# Side-chain replacements in a nanobody designed against an ArnR1-like protein

Target, an ArnR1-like winged helix-turn-helix domain-containing protein from Archaeoglobales (possibly a single domain): MQWIRILEFLWKRGESELKEIAKNIRVPEVVVKLEVERMKEKGFVNVDNEKVKISEKGLKELQKYVKRI

Starting binder, a 124-residue nanobody (VHH), numbered sequentially: QVQLVESGGGLVQAGGSLKVSCAASGRTFSISYMAWFRQAPGKEREFVSGIFRSGSTFYADSVKGRFTISRDNTKNTVSLQMDSLKPEDTAVYYCAAEDLSGDLGIGAEGFDYWGQGTQVTVSS

Predicted complex (target, then binder):
Amino acid sequence: MQWIRILEFLWKRGESELKEIAKNIRVPEVVVKLEVERMKEKGFVNVDNEKVKISEKGLKELQKYVKRI
Amino acid sequence: QVQLVESGGGLVQAGGSLKVSCAASGRTFSISYMAWFRQAPGKEREFVSGIFRSGSTFYADSVKGRFTISRDNTKNTVSLQMDSLKPEDTAVYYCAAEDLSGDLGIGAEGFDYWGQGTQVTVSS
Repeated sequence: MQWIRILEFLWKRGESELKEIAKNIRVPEVVVKLEVERMKEKGFVNVDNEKVKISEKGLKELQKYVKRI
Repeated sequence: QVQLVESGGGLVQAGGSLKVSCAASGRTFSISYMAWFRQAPGKEREFVSGIFRSGSTFYADSVKGRFTISRDNTKNTVSLQMDSLKPEDTAVYYCAAEDLSGDLGIGAEGFDYWGQGTQVTVSS
């Protein structure tokens, strides 16, 4: 379940490319692609030209799990 | 509001092939990602393969090159072609689907709809 780590990274670092996300959270890029596609379809992230940005809906979802951050 | 029904399970000899299918009915327009999971006795349910409405596919390492997932959006069906079957592939195979409005969840709990499963048994 890597989507929490992906959203947390995007929340802290801002709009980022898939390769950058994968490198920093130490997860294979193929796994990041899967989780980003799931989140994009549900509206938790926006994807533009390889760059992924957490949406307002994504931030609300993240806050359910990482309140201490 | 969505029902998933698996079919095509059965008994097959090692090295053989089998195709399982999943038919979705109900409010199928809200379905996004669909996947196959499997569960052997005494083990946790594990991801096998998944497919997006766009046709993008993902596979667990243990089945790559042997299994092929496909999706027919007009019939609302997802199929898993299983080739070069091994005894360790023996499990109940479950179809699962995510709703566009659903939460992401953790592991298998991110899937909003589940079928009842179809048994696949691979004999040596």

The target site is largely helical. Charged residues, including K33, E37, R38, E41, K42, E61 and K64, accompany hydrophobic W3, L7, L34, M39 and Y65, while a loop contributes F44. All structures and binding effects described here are computed estimates rather than measurements. Each mutant is compared with the baseline, the best design up to that point.

## 1. Y33R

With Y33R in CDR1, the binder is predicted to bind the target more avidly. The starting design has no reliable placement, whereas the mutant docks with R33 against target R38. Arginines can stack despite their like charges, but this contact alone hardly explains the gain. R33 is carried forward.

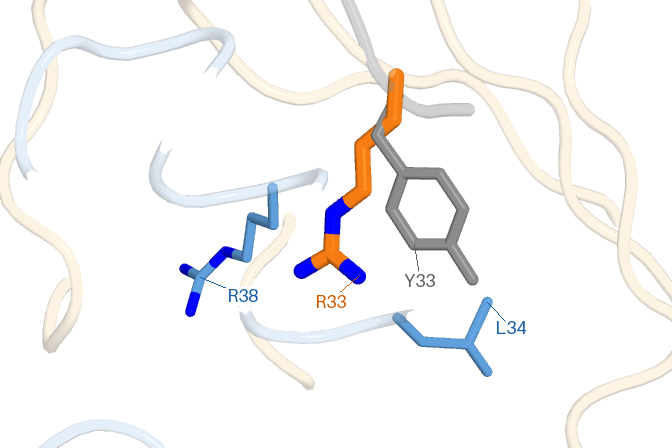
Y33R near target L34 and R38, with the old side chain gray, the new one orange and target residues blue. Throughout, dashed lines are the polar contacts of just the one model drawn; the text counts only contacts that most of the models share.

## 2. L104I

L104I in CDR3 versus the baseline gives a large predicted advantage to the baseline. L104 nestles among target W3, R38, M39, K42, F44 and E61, and its backbone hydrogen-bonds to R38 and E61. With isoleucine, no convincing complex forms. Branching closer to the backbone probably fits this pocket poorly, and leucine stays.

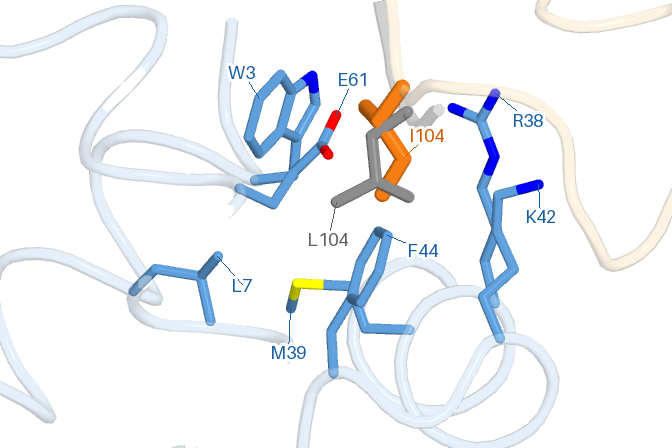
L104I with target W3, R38, M39, F44 and E61.

## 3. F58Y

There is reason to expect that F58Y in CDR2 makes binding much stronger. Either ring rests on target L34, and the added hydroxyl has no evident partner. In CDR3, D103 and G105 gain backbone hydrogen bonds to target K42 and W3, respectively, and I106 reaches target M1, although L104 leaves K42. The benefit may therefore be indirect. Y58 joins the baseline.

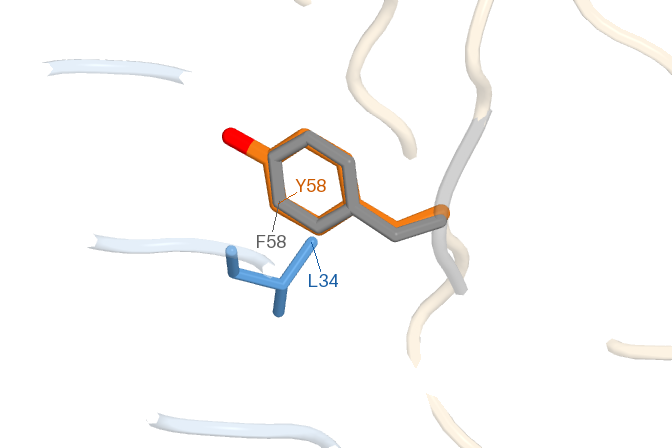
F58Y beside target L34.

## 4. R33L+L100I+D103I

For predicted binding, R33L+L100I+D103I, spanning CDR1 and CDR3, is strongly detrimental. L33 lies against target R38 without the like charge, but I100 only grazes target E41, where leucine packs. I103 gives up aspartate's salt bridge to target K64 and backbone hydrogen bond to K42. Binder R53, S54 and L104 also lose backbone bonds, despite new contacts elsewhere. No single replacement can be blamed, and none is kept.

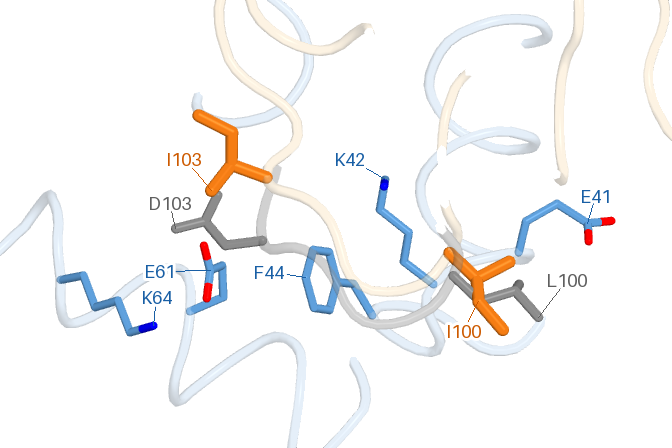
D103I and L100I with target E41, K42, E61 and K64.

## 5. G105F

When G105F is introduced into CDR3, predicted binding is weakened. The ring reaches target M1, W3, I4 and Y65, but glycine's backbone hydrogen bond to W3 disappears, as does the one from binder D103 to target K42. The bulk probably disturbs the loop more than the added packing repays. Glycine remains.

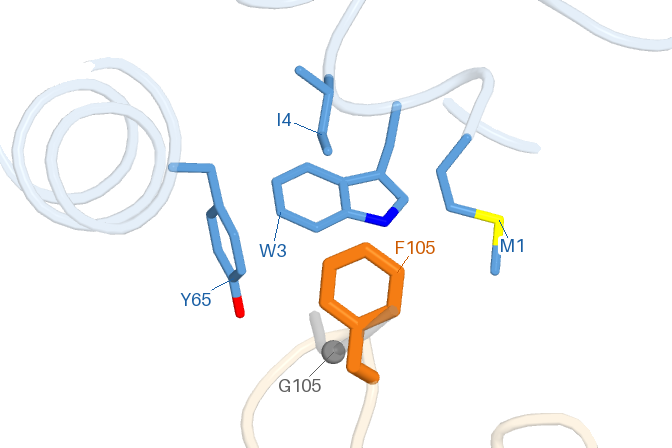
G105F with target M1, W3, I4 and Y65.

## 6. S56M

The prediction for S56M in CDR2 is better binding. Serine scarcely reaches target E37, whereas methionine lies along both K33 and E37. These charged residues have nonpolar stems, which a long, flexible side chain can plausibly cover. Binder S32 also gains a hydrogen bond to target E41. M56 is adopted.

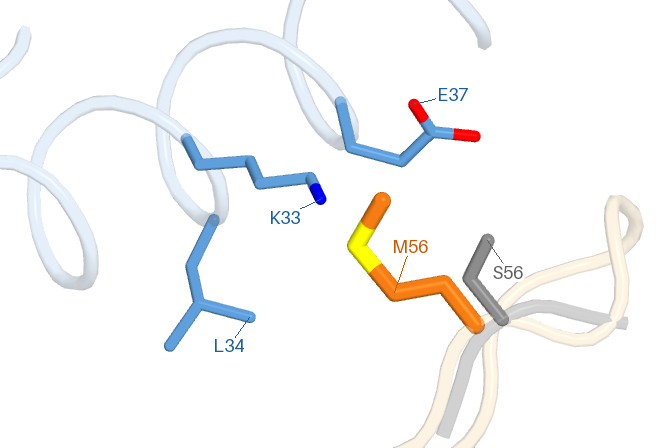
S56M with target K33, L34 and E37.

## 7. Y58V

With Y58V, the binder is expected to bind far less avidly. Valine still touches target L34, but binder F52 no longer does, and the hydrogen bonds from binder S32 to target E41 and from G105 to W3 are lost. A broad ring here may support the neighboring interface in a way valine cannot. Y58 stays.

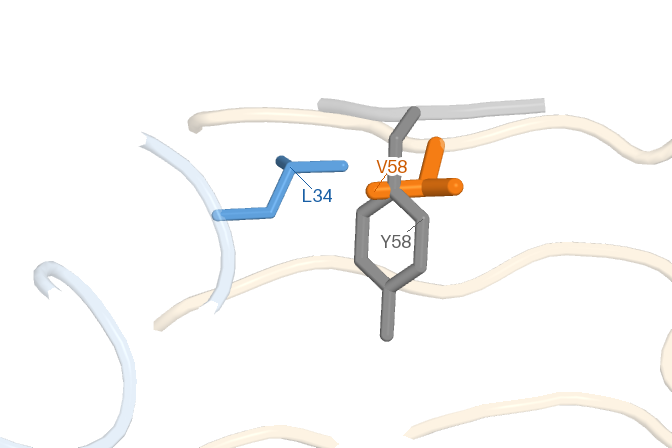
Y58V beside target L34.

## 8. L100I+G102L+G105L

Between L100I+G102L+G105L and the baseline, the predicted advantage lies heavily with the baseline. Within CDR3, position 100 still packs against target E41, and position 102 keeps its backbone bond to K42. L105 trades a backbone bond to target W3 for packing, while binder D103 and L104 lose their packing against target E61. Replacing both glycines may restrict the loop, though the individual effects are unresolved. The set is dropped.

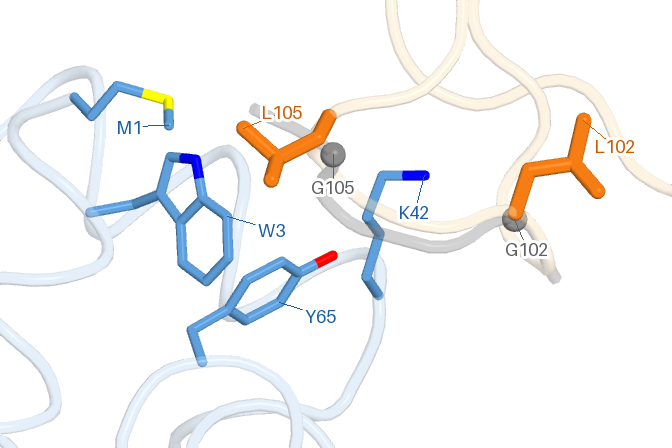
G105L and G102L with target M1, W3, K42 and Y65.

## 9. D103F

D103F in CDR3 can be expected to make binding weaker. Phenylalanine lies against target E61 and K64 and removes the like-charge pairing with E61. However, it forfeits both the K64 salt bridge and the backbone bond to target K42, and binder L104 stops packing against E61. A bulky ring may unsettle this stretch of the loop. The baseline stands.

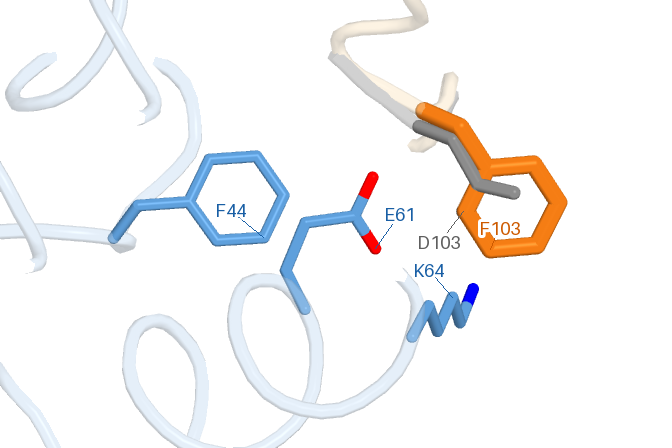
D103F with target F44, E61 and K64.

## 10. L100S+D103P+I106G

For predicted binding, L100S+D103P+I106G in CDR3 is beneficial. S100 only brushes target E41, where leucine packs, and G106 abandons isoleucine's contacts with target M1 and Y65. The hydrogen bonds from binder S32 and G105 also disappear. P103 loses the salt bridge to target K64 and the like charge near E61, but keeps the backbone bond to K42 that I103 and F103 lack.

The salt bridge thus appears dispensable. Proline may steady the loop, but the contacts do not explain the gain or assign it to one replacement. All three are carried forward.

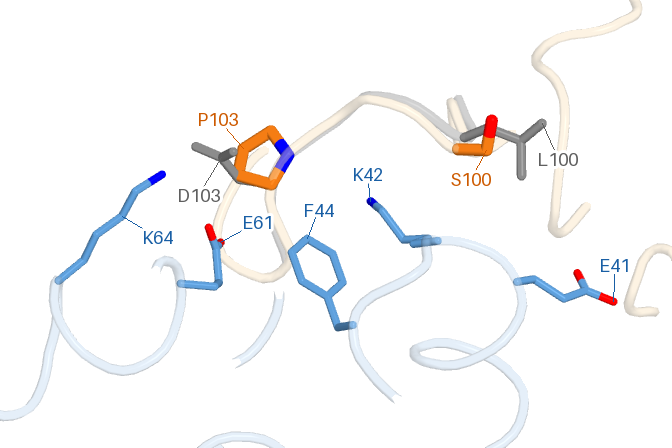
D103P and L100S with target E41, K42, E61 and K64.

## 11. E98Q

When E98Q is introduced into CDR3, predicted binding is greatly weakened. E98 packs against target R38 and K42 and forms salt bridges with both. Glutamine is similar in size but neutral, and the mutant cannot be placed reliably on the target. The negative charge therefore seems central, and E98 is retained.

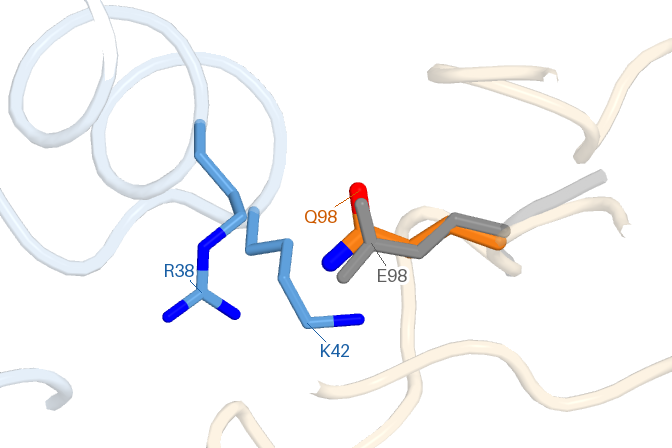
E98Q with target R38 and K42.

## 12. E98Q+S100I+L104F

The prediction for E98Q+S100I+L104F in CDR3 is much worse binding. Q98 lacks the salt bridges and only skims target R38. F104 occupies the pocket without leucine's backbone bonds to target R38 and E61. I100 gains a backbone bond to target K42, but binder P103 loses its own. E98Q alone could account for the outcome, and the baseline is unchanged.

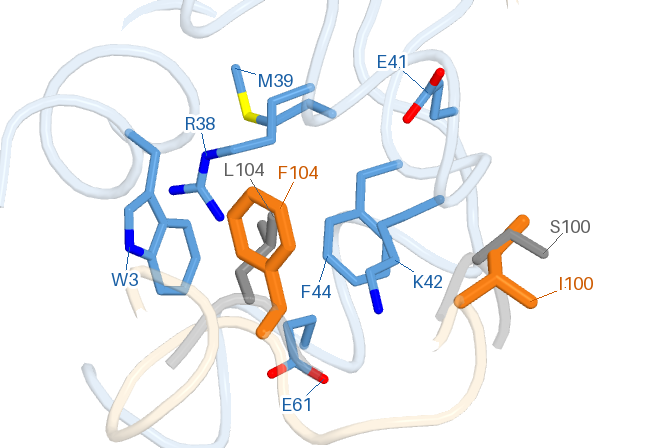
L104F and S100I with target W3, R38, E41, K42 and F44.

## 13. R53N+Y58V+L104Q

With R53N+Y58V+L104Q, spanning CDR2 and CDR3, the binder is predicted to bind far less avidly. N53 keeps the backbone bond to target E41, V58 still meets L34, and Q104 reproduces leucine's contacts. Binder D99 loses its backbone bond to target K42, but the contacts otherwise explain little. Y58V is already unfavorable alone, and a polar amide in a partly hydrophobic pocket may add to the cost. None is kept.

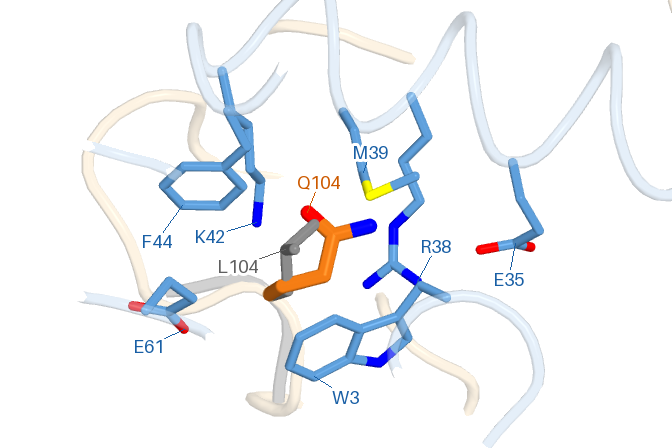
L104Q with target W3, R38, M39, F44 and E61.

## 14. L104F

L104F versus the baseline gives the predicted advantage to the baseline. The ring preserves the backbone bonds to target R38 and E61 and most of the pocket contacts, but packs against K42 in place of E61. Neighboring binder P103 loses its backbone bond to target K42. Together with L104I, this suggests that the pocket selects for shape as well as hydrophobicity. Leucine remains.

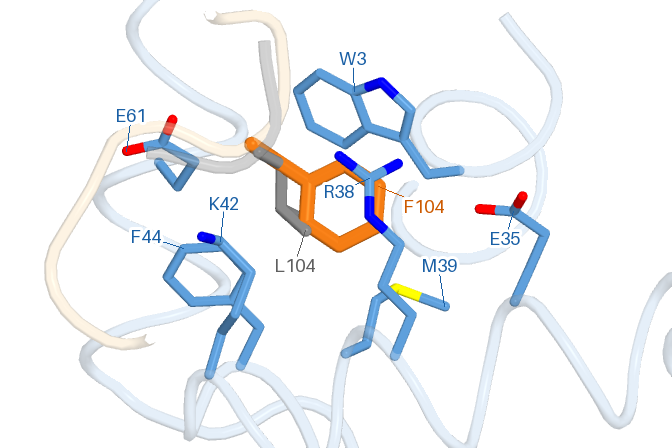
L104F with target W3, R38, M39, K42, F44 and E61.

## 15. G106I

G106I in CDR3 is expected to make binding neither stronger nor weaker. Glycine has no persistent target contact, whereas isoleucine restores packing against target M1 and Y65 and the backbone bond from binder G105 to target W3. These contacts seem to offer little net benefit, so the gain in mutant 10 probably comes from position 100, position 103 or both. G106 stays.

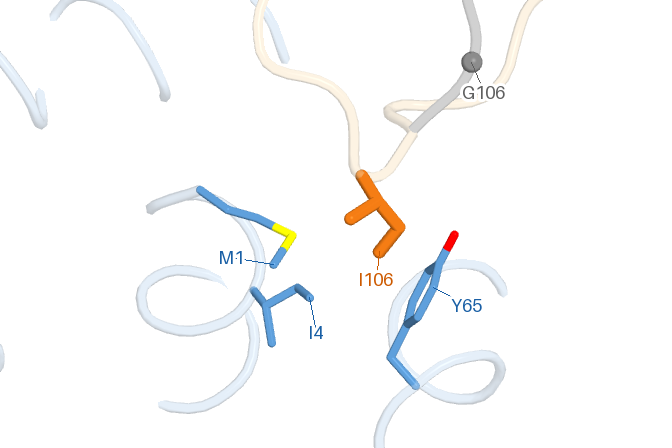
G106I with target M1, I4 and Y65, the old binder being superimposed on the new pose.

## 16. S54R

For predicted binding, S54R in CDR2 is detrimental. The backbone bond to target E41 survives, but serine's hydrogen bond to E37 is lost, and arginine brings a positive charge close to target K40. Both changes plausibly contribute, and S54 is retained.

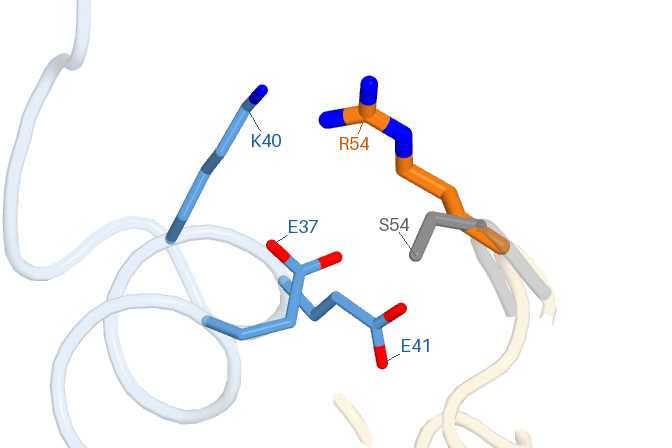
S54R with target E37, K40 and E41.

## Final design and target preferences

The best design is mutant 10, carrying Y33R+S56M+F58Y+L100S+D103P+I106G. Its interface is modelled with confidence, and its predicted binding is far better than that of the starting design.

Final sequence: QVQLVESGGGLVQAGGSLKVSCAASGRTFSISRMAWFRQAPGKEREFVSGIFRSGMTYYADSVKGRFTISRDNTKNTVSLQMDSLKPEDTAVYYCAAEDSSGPLGGGAEGFDYWGQGTQVTVSS

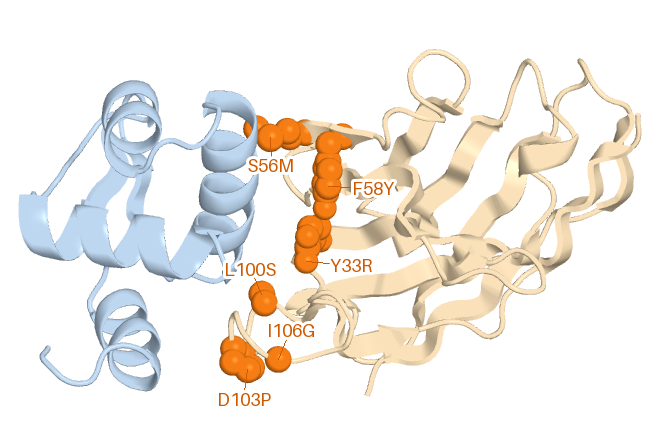
The final complex, with the target pale blue, the binder pale orange and side chains that differ from the start shown as orange spheres.

The predictions favor two CDR3 anchors: an acidic residue at binder position 98, pairing with target R38 and K42, and leucine at 104, in the pocket formed by target W3, R38, M39, F44 and E61. Between them, binder D99, G102 and P103 make backbone bonds to target K42. Serine at 100 and proline at 103 are favored as a pair, while 106 accepts glycine or isoleucine.

In CDR2, the predictions favor tyrosine at 58 against target L34, methionine at 56 along K33 and E37, and a small hydrogen-bonding residue at 54 facing E37. Binder F52 packs against the same helix, and the backbones of R53 and S54 engage target E41. In CDR1, arginine is preferred to tyrosine at 33, despite neighboring target R38.

The predictions argue against neutralizing binder E98, reshaping L104, shrinking Y58, placing phenylalanine at 103 or 105, or bringing a positive charge at 54 close to target K40.